The target is large ribosomal subunit protein uL13 from a Micrarchaeota archaeon, possibly a single domain of it: MQVVDGTNMIFGRLASQLAKRLMKGEEIHLINAEKVVIIGNPVQISQRYLTKRGLKHKGRPEKSPVWPKVPHMLVKRMVRGMLPRASSRGRDALKRLRVYTGNPKKLEAGMKIENASFDGSSKHITIHEICKSIGYSS

The starting binder is a nanobody (VHH): QVQLVESGGGLVRTGGSLRLSCAASGSSFRLANVKWYRQAPGLQREWIATIYLDGSTQYASSVEGRFTGSRENEETVYLYLNNLEPEDTAVYYCEVFVLSPLKYYWGQGTQVTVSS

Backbone model:
């Protein structure tokens, strides 16, 4: 079991490393998922997630799953997209991932993925801010 | 609707300290992460710190160990600048993301000048 701290981690780099480790059979607990960041224009990113959540249910409820608004569920959904879903290996890999908003189980301080840390001048938005923009109340 | 006011800047010698503050007025501001940025003359705006809603903090490597952020209350946060160097000379801004409207807000900034 490995605990990973998502605080200030760039999602794309973090998720690719998580996917690789999950496919190798590692069990991963990602804490502080709400503090993961996405690089880009915050308003455009928020509007993209509003569109994904708001426009896919009219008249065809079984066609498109609703995007989650809770931080840990959103992050797990995003990692799911990086795993091979047609195989039991990819589905089993996803089952080895546990994602948390904050650290409710008081797991020991998680490791940081070194090449994923945000420390730049780029525009960014946190998962928490995206979730609030699409209806998360906390 | 939301107004941010940064204050606490000034002229200080190398090795000195300052306390910056970011004060907000308006509805719903207390529910946001607060980010600190700085902009030196001729350079791009640089992220330096985030004070998360739960009171925890994260810093850019350029300031880690020297700068400390804290949340005073629902409308005010501080950034303590210690062991200042001439390279820290910049206008310092705080920033928040607000849902209504869906927008980032910035203050006018506060000037920090560090003399040799």
């Amino acid at each position: 079991m490995q605990v990973v701290d998502g605080t200030n981690m760039i999602f794309g780099r973090l998720a690719s490393q998580l996917a690789k480790r999950l496919m190798k059979g590692e069990e991963i607990h990602l804490i502080n998922a709400e503090k993961v960041v996405i690089i880009g224009n915050p308003v455009q990113i928020s509007q993209r997630y509003l569109t994904k959540r708001g426009l896919k249910h009219k008249g065809r409820p079984e066609k498109s799953p609703v995007w989650p608004k809770v931080p840990h569920m959103l992050v797990k959904r995003m990692v799911r997209g990086m795993l091979p879903r047609a195989s039991s290996r990819g589905r089993d890999a996803l089952k080895r991932l546990r994602v948390y908003t904050g650290n409710p189980k008081k797991l020991e301080a998680g490791m940081k993925i070194e090449n994923a840390s945000f420390d730049g001048s780029s525009k960014h938005i946190t998962i928490h801010e995206i979730c609030k923009s699409i209806g998360y109340s906390s | 609707q939301v107004q941010l006011v940064e204050s606490g800047g000034g002229l200080v010698r190398t090795g000195g300290s300052l306390r910056l503050s970011c004060a907000a007025s308006g509805s719903s501001f207390r529910l946001a992460n607060v980010k600190w940025y700085r902009q030196a003359p001729g350079l791009q705006r640089e992220w330096i710190a985030t004070i998360y809603l739960d009171g925890s903090t994260q810093y850019a490597s350029s300031v880690e160990g020297r700068f400390t952020g804290s949340r005073e209350n629902e409308e005010t946060v501080y950034l303590y600048l210690n062991n200042l160097e001439p390279e820290d000379t910049a206008v310092y801004y705080c920033e928040v993301f607000v849902l209504s409207p869906l927008k980032y807000y910035w203050g006018q900034g506060t000037q920090v000048t560090v003399s040799s």

The site combines the target's helices around Pro42–Ser46 and His128–Ser133 with the loop and strand running from Phe118 to Thr126. The binder initially lays CDR3 against the helices, framework Trp47 against the loop and strand, and CDR2 near target Thr7, Asn8, Lys35 and His128. Numbering is sequential along each chain.

All structures and binding outcomes here are computed predictions, judged by a model's score for the interface rather than by measurement. Each mutant carries substitutions in the binder and is compared with the template, the best design so far.

## Mutant 1: position 52

With p.Tyr52Leu in CDR2, the modelled interface deteriorates sharply. The tyrosine rests against target Thr7 and Lys35, and leucine may be unable to replace its ring or hydroxyl. The mutant has no reliable pose from which to read new contacts.

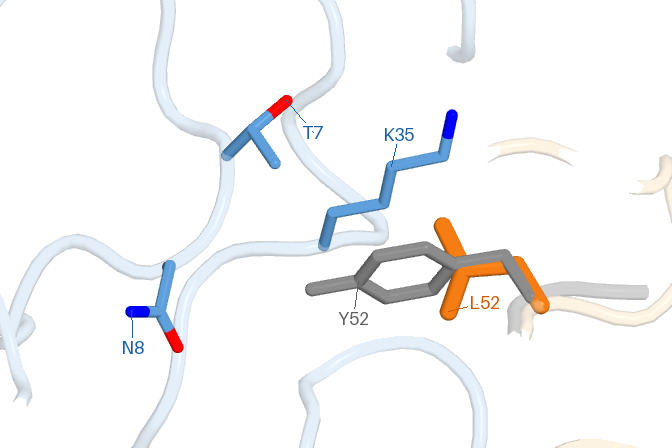
p.Tyr52Leu overlaid on the template pose near target Thr7, Asn8 and Lys35, with the old side chain gray, the new orange and target residues blue. Dashes in these pictures mark polar contacts in a single prediction; the discussion ignores those that don't recur across predictions.

## Mutant 2: CDR2 and CDR3

The combination p.Tyr52Trp, p.Leu53Ile, p.Phe97Thr and p.Leu102Asp is far inferior by the score. It removes a ring from target Ile125 and Glu129, puts a charge where leucine meets target Ser46, and reshapes CDR2. Placement becomes uncertain, and no single substitution can be blamed.

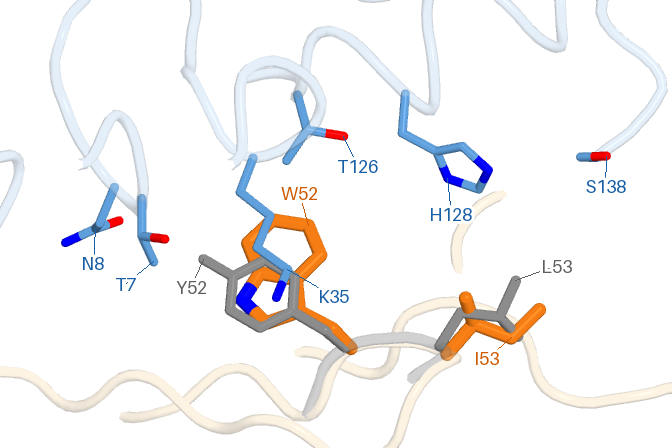
p.Tyr52Trp and p.Leu53Ile overlaid near target Thr7, Lys35 and His128.

## Mutant 3: position 102

In CDR3, p.Leu102Tyr causes a large deterioration of the modelled interface. Leucine lies against target Ser46, where a bulkier ring may fit poorly, although the mutant's pose is too uncertain to confirm this.

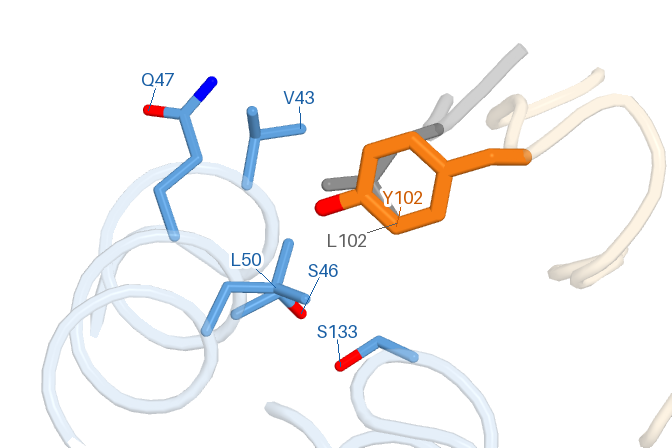
p.Leu102Tyr overlaid near target Ser46, Gln47 and Leu50.

## Mutant 4: all three CDRs

With p.Phe29Leu, p.Asn33Thr, p.Leu53Ile and p.Pro101Arg, the modelled interface improves, and all four enter the template. Whereas binder Asn33 only grazes the surface, Thr33 hydrogen-bonds to target Glu129. Ile53 keeps the contact with target His128, and positions 29 and 101 make no lasting contact before or after.

The pose also shifts. Binder Tyr52 gains a hydrogen bond to target His124, binder Lys35 stops packing on that histidine, and binder Trp47 moves from target Phe118 and Asp119 to Gly120 and Ser121. The new hydrogen bonds plausibly help, but no substitution is tested alone.

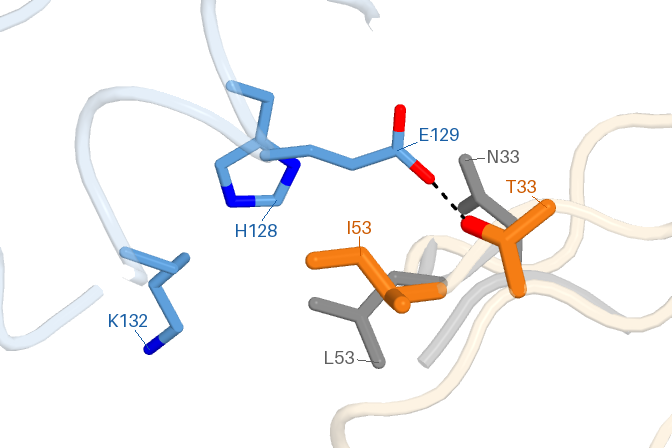
p.Leu53Ile and p.Asn33Thr in the new pose, beside target His128, Glu129 and Lys132.

## Mutant 5: position 56

The CDR2 substitution p.Ser56Gly leaves the score essentially unchanged and is not retained. In the current pose neither residue steadily touches the target, which probably makes the hydroxyl dispensable.

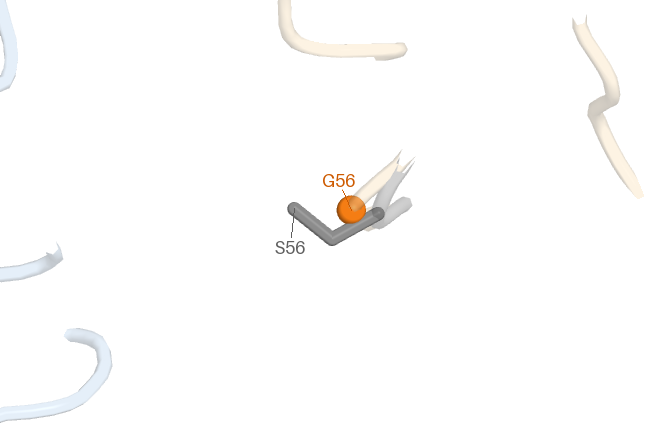
p.Ser56Gly, with no target residue close enough to draw.

## Mutant 6: all three CDRs

Together, p.Thr33Ala, p.Asp54Phe, p.Phe97Met and p.Leu102Phe are markedly inferior by the score. Alanine cannot keep the hydrogen bond to target Glu129, and methionine replaces a ring now resting on target Pro42 and Val43. These losses or the added aromatic bulk could matter, but no dependable pose emerges.

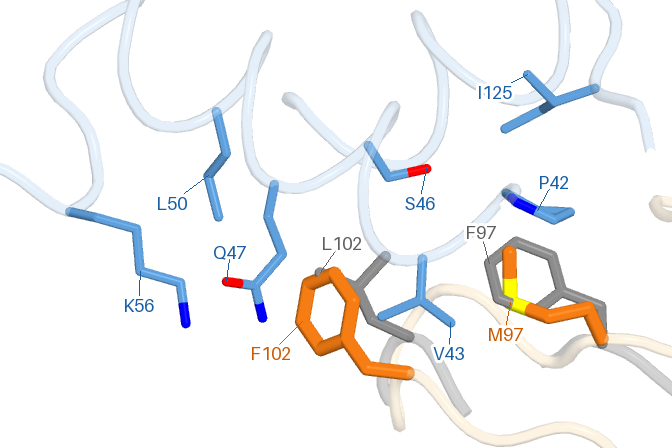
p.Leu102Phe and p.Phe97Met near target Pro42, Val43 and Ser46.

## Mutant 7: position 52

The modelled interface deteriorates greatly with p.Tyr52Lys. Tyrosine hydrogen-bonds to target His124 and lies against both His124 and Thr126. A flexible, charged chain presumably cannot fill this double role, and the mutant is not reliably placed.

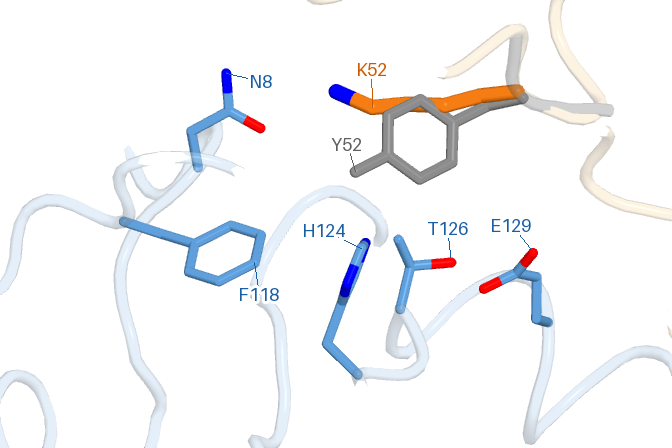
p.Tyr52Lys overlaid near target His124 and Thr126.

## Mutant 8: all three CDRs

A mutant bearing p.Thr33Ile, p.Gln58Lys, p.Phe97Tyr and p.Leu99Gly is far inferior by the score. It gives up the hydroxyl bonded to target Glu129, the amide bonded to the backbone of target Phe118, and the leucine against target Glu129 and Lys132. Its pose is unresolved, and the effects cannot be separated.

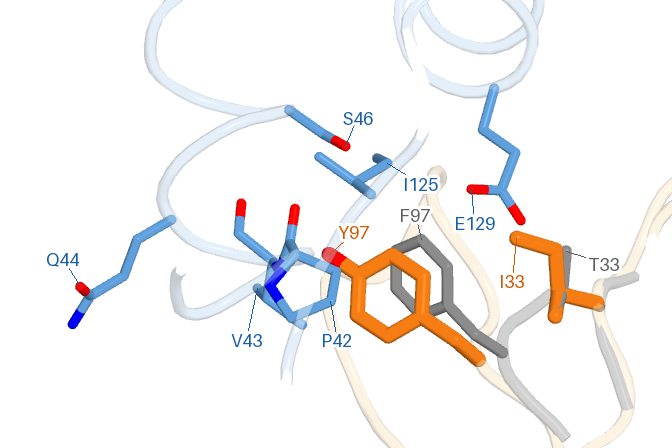
p.Phe97Tyr and p.Thr33Ile overlaid near target Pro42, Val43 and Glu129.

## Mutant 9: position 99

On introducing p.Leu99Lys in CDR3, the modelled interface deteriorates severely. Leucine lies along target Glu129 and Lys132, probably using their nonpolar stems. Lysine might pair with the first but could be repelled by the second, and no trustworthy pose results.

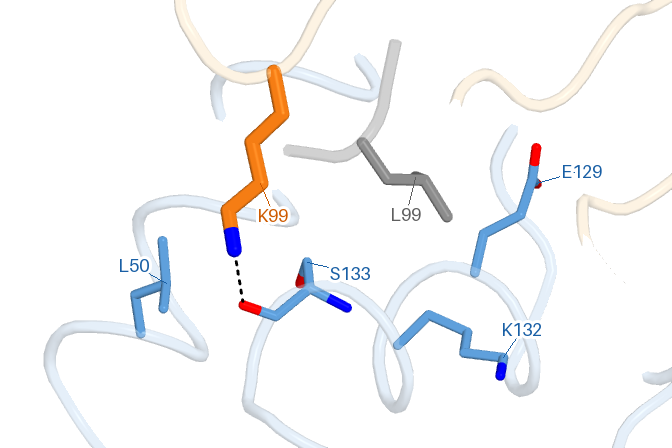
p.Leu99Lys near target Glu129, Lys132 and Ser133.

## Mutant 10: CDR2 and CDR3

The set p.Tyr52Leu, p.Ile53Leu, p.Gln58Leu and p.Leu99Ile is inferior by the score. In a shifted pose, binder Leu52, Leu53 and Leu58 meet target His128, Lys132 and Lys35 respectively, while Ile99 touches target Lys132 and Ser133. This packing apparently fails to offset the lost hydrogen bonds to target His124 and Phe118 and the departure of binder Leu102 from target Ser46.

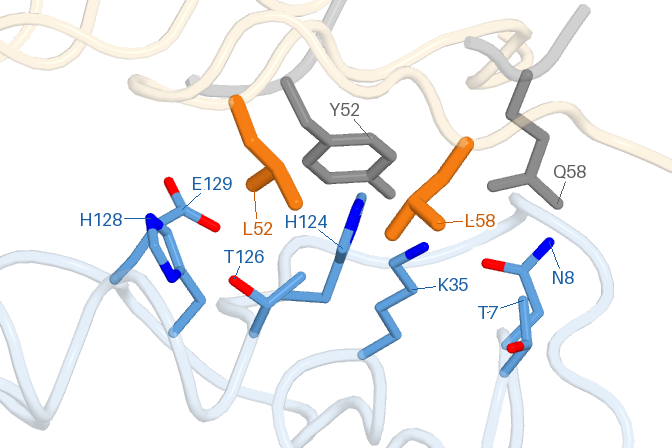
p.Tyr52Leu and p.Gln58Leu near target Lys35, His124 and His128.

## Mutant 11: all three CDRs

With p.Thr33Lys, p.Ile53Leu, p.Asp54Asn and p.Leu102Ile, the modelled interface deteriorates steeply. Losing threonine's hydrogen bond to target Glu129 is one possible cause, and altered branching beside target Ser46 is another. The mutant's contacts are too uncertain to decide.

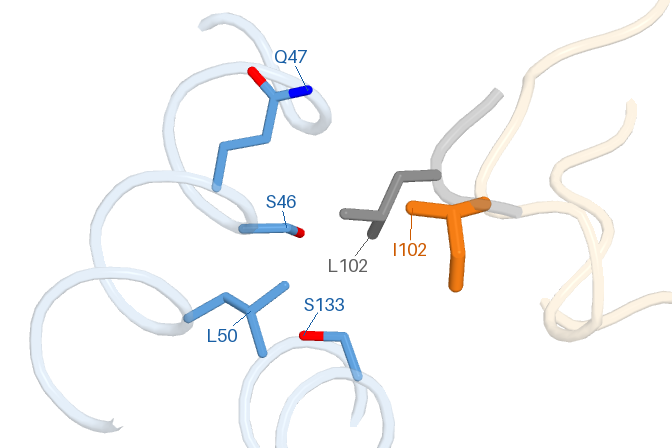
p.Leu102Ile overlaid near target Ser46, Gln47 and Leu50.

## Mutant 12: position 31

In CDR1, p.Leu31Thr is greatly inferior by the score and yields no reliable pose. Leucine merely brushes target Lys132, so the contacts do not explain the result. An effect on loop shape is possible.

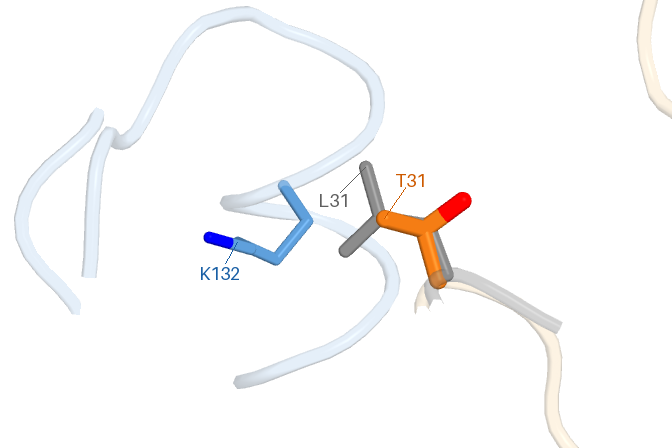
p.Leu31Thr overlaid near target Lys132.

## Mutant 13: position 102

Applied to the current template, p.Leu102Tyr is inferior by the score. The binder adopts a different pose, exchanging leucine's contact with target Ser46 for tyrosine packing and hydrogen bonds at target Glu27 and Arg98. The relocation suggests that the original spot accommodates the ring poorly.

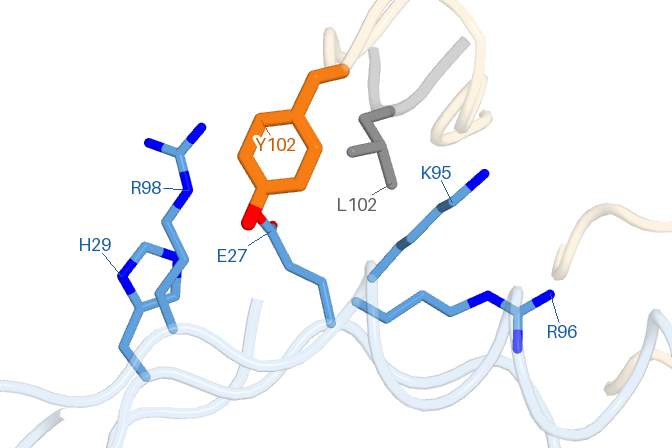
p.Leu102Tyr in the mutant's pose, beside target Glu27 and Arg98.

## Mutant 14: all three CDRs

A large deterioration of the modelled interface follows p.Leu31Asp, p.Tyr52Leu, p.Gln58His and p.Leu99Tyr. The side chains bonded to target His124 and Phe118 are both replaced, as are two leucines already sensitive to single substitutions. Several effects may combine, and placement is uncertain.

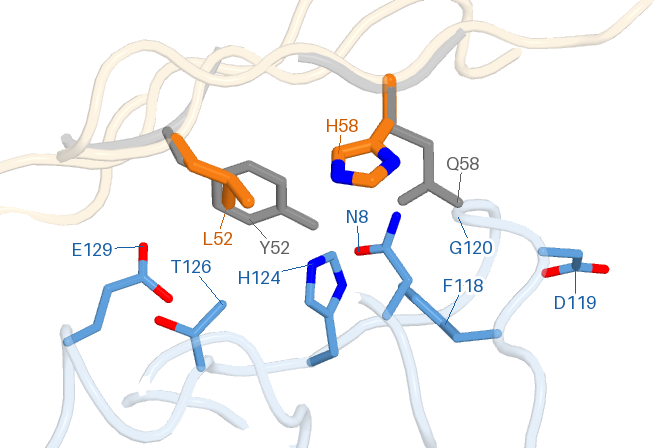
p.Gln58His and p.Tyr52Leu overlaid near target Phe118, His124 and Thr126.

## Mutant 15: position 58

Alone, p.Gln58Leu is superior by the score and joins the template. This CDR2 position trades a hydrogen bond to the backbone of target Phe118 for packing against Phe118 and Gly120, suggesting that nonpolar contact suits this loop. The same substitution occurs in mutant 10, where its companions probably mask the benefit.

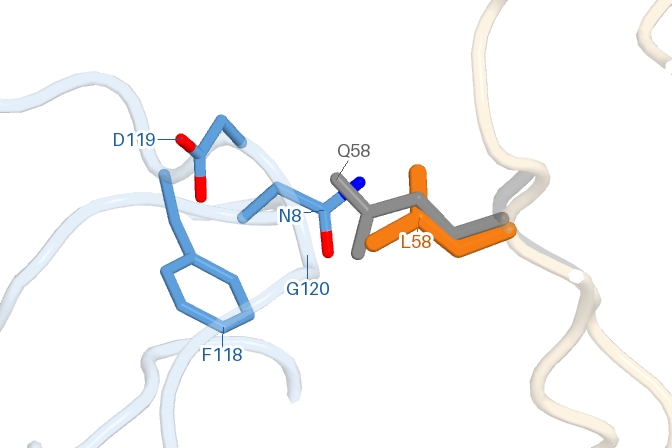
p.Gln58Leu beside target Asn8, Phe118 and Gly120.

## Mutant 16: position 104

The modelled interface improves with p.Tyr104Phe in CDR3, which is carried forward. Both rings rest on target Pro42 and Val43, so the contacts alone do not explain the gain. Removing the hydroxyl may better match this nonpolar patch.

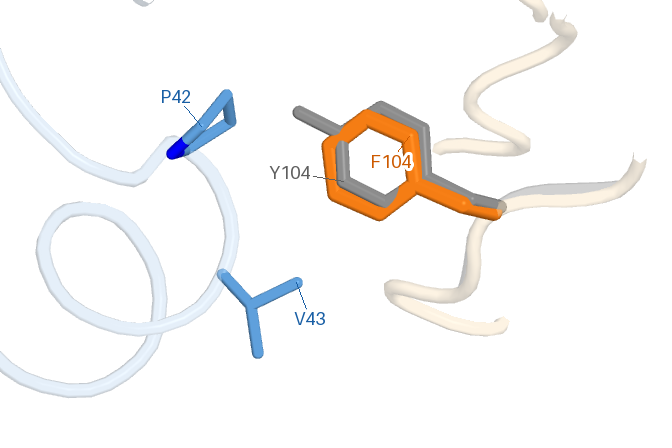
p.Tyr104Phe beside target Pro42 and Val43.

## Mutant 17: position 99

By the score, p.Leu99Thr is far inferior. Both residues touch target Glu129, leaving no lost partner to account for the drop. The shorter, more polar threonine may cover the surface less well.

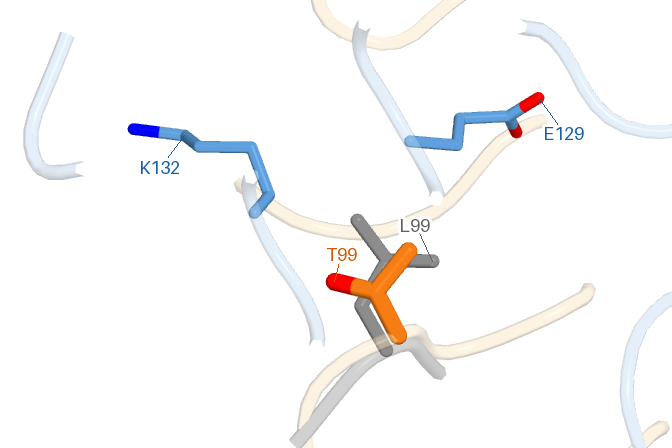
p.Leu99Thr beside target Glu129 and Lys132.

## What the target asks of a binder

The best design is mutant 16: QVQLVESGGGLVRTGGSLRLSCAASGSSLRLATVKWYRQAPGLQREWIATIYIDGSTLYASSVEGRFTGSRENEETVYLYLNNLEPEDTAVYYCEVFVLSRLKFYWGQGTQVTVSS

It carries p.Phe29Leu, p.Asn33Thr, p.Leu53Ile, p.Gln58Leu, p.Pro101Arg and p.Tyr104Phe. It is far superior to the starting design by the score, and its interface is predicted with confidence.

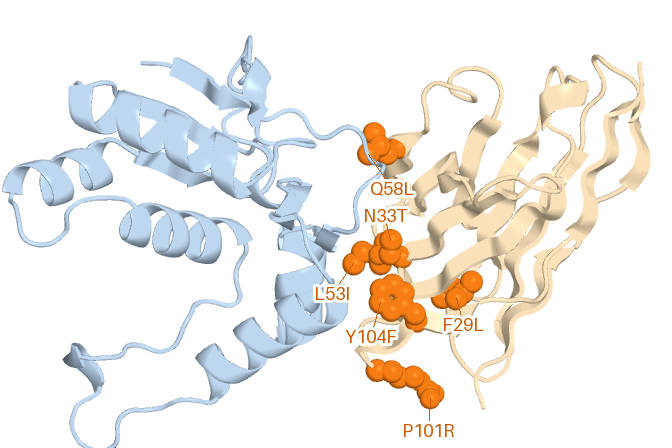
The final complex, with the target pale blue, the binder pale orange and the changed side chains as orange spheres.

The predictions favor nonpolar packing around two hydrogen bonds, from binder Tyr52 to target His124 and from binder Thr33 to target Glu129, although the threonine's contribution is never isolated. Along the target's Phe118–Ser121 loop, they favor leucine at binder position 58, alongside the unvaried Trp47. Binder Phe97 and Phe104 cover target Pro42 and Val43, while the aliphatic Ile53, Leu99 and Leu102 meet the target helices at His128, Glu129 and Ser46 respectively.

The predictions disfavor leucine or lysine at binder position 52, lysine or threonine at 99, tyrosine at 102, and threonine at 31, despite that position's slight contact. Even beside charged or polar target residues, they prefer leucine at 99 and 102 to each polar replacement tested alone.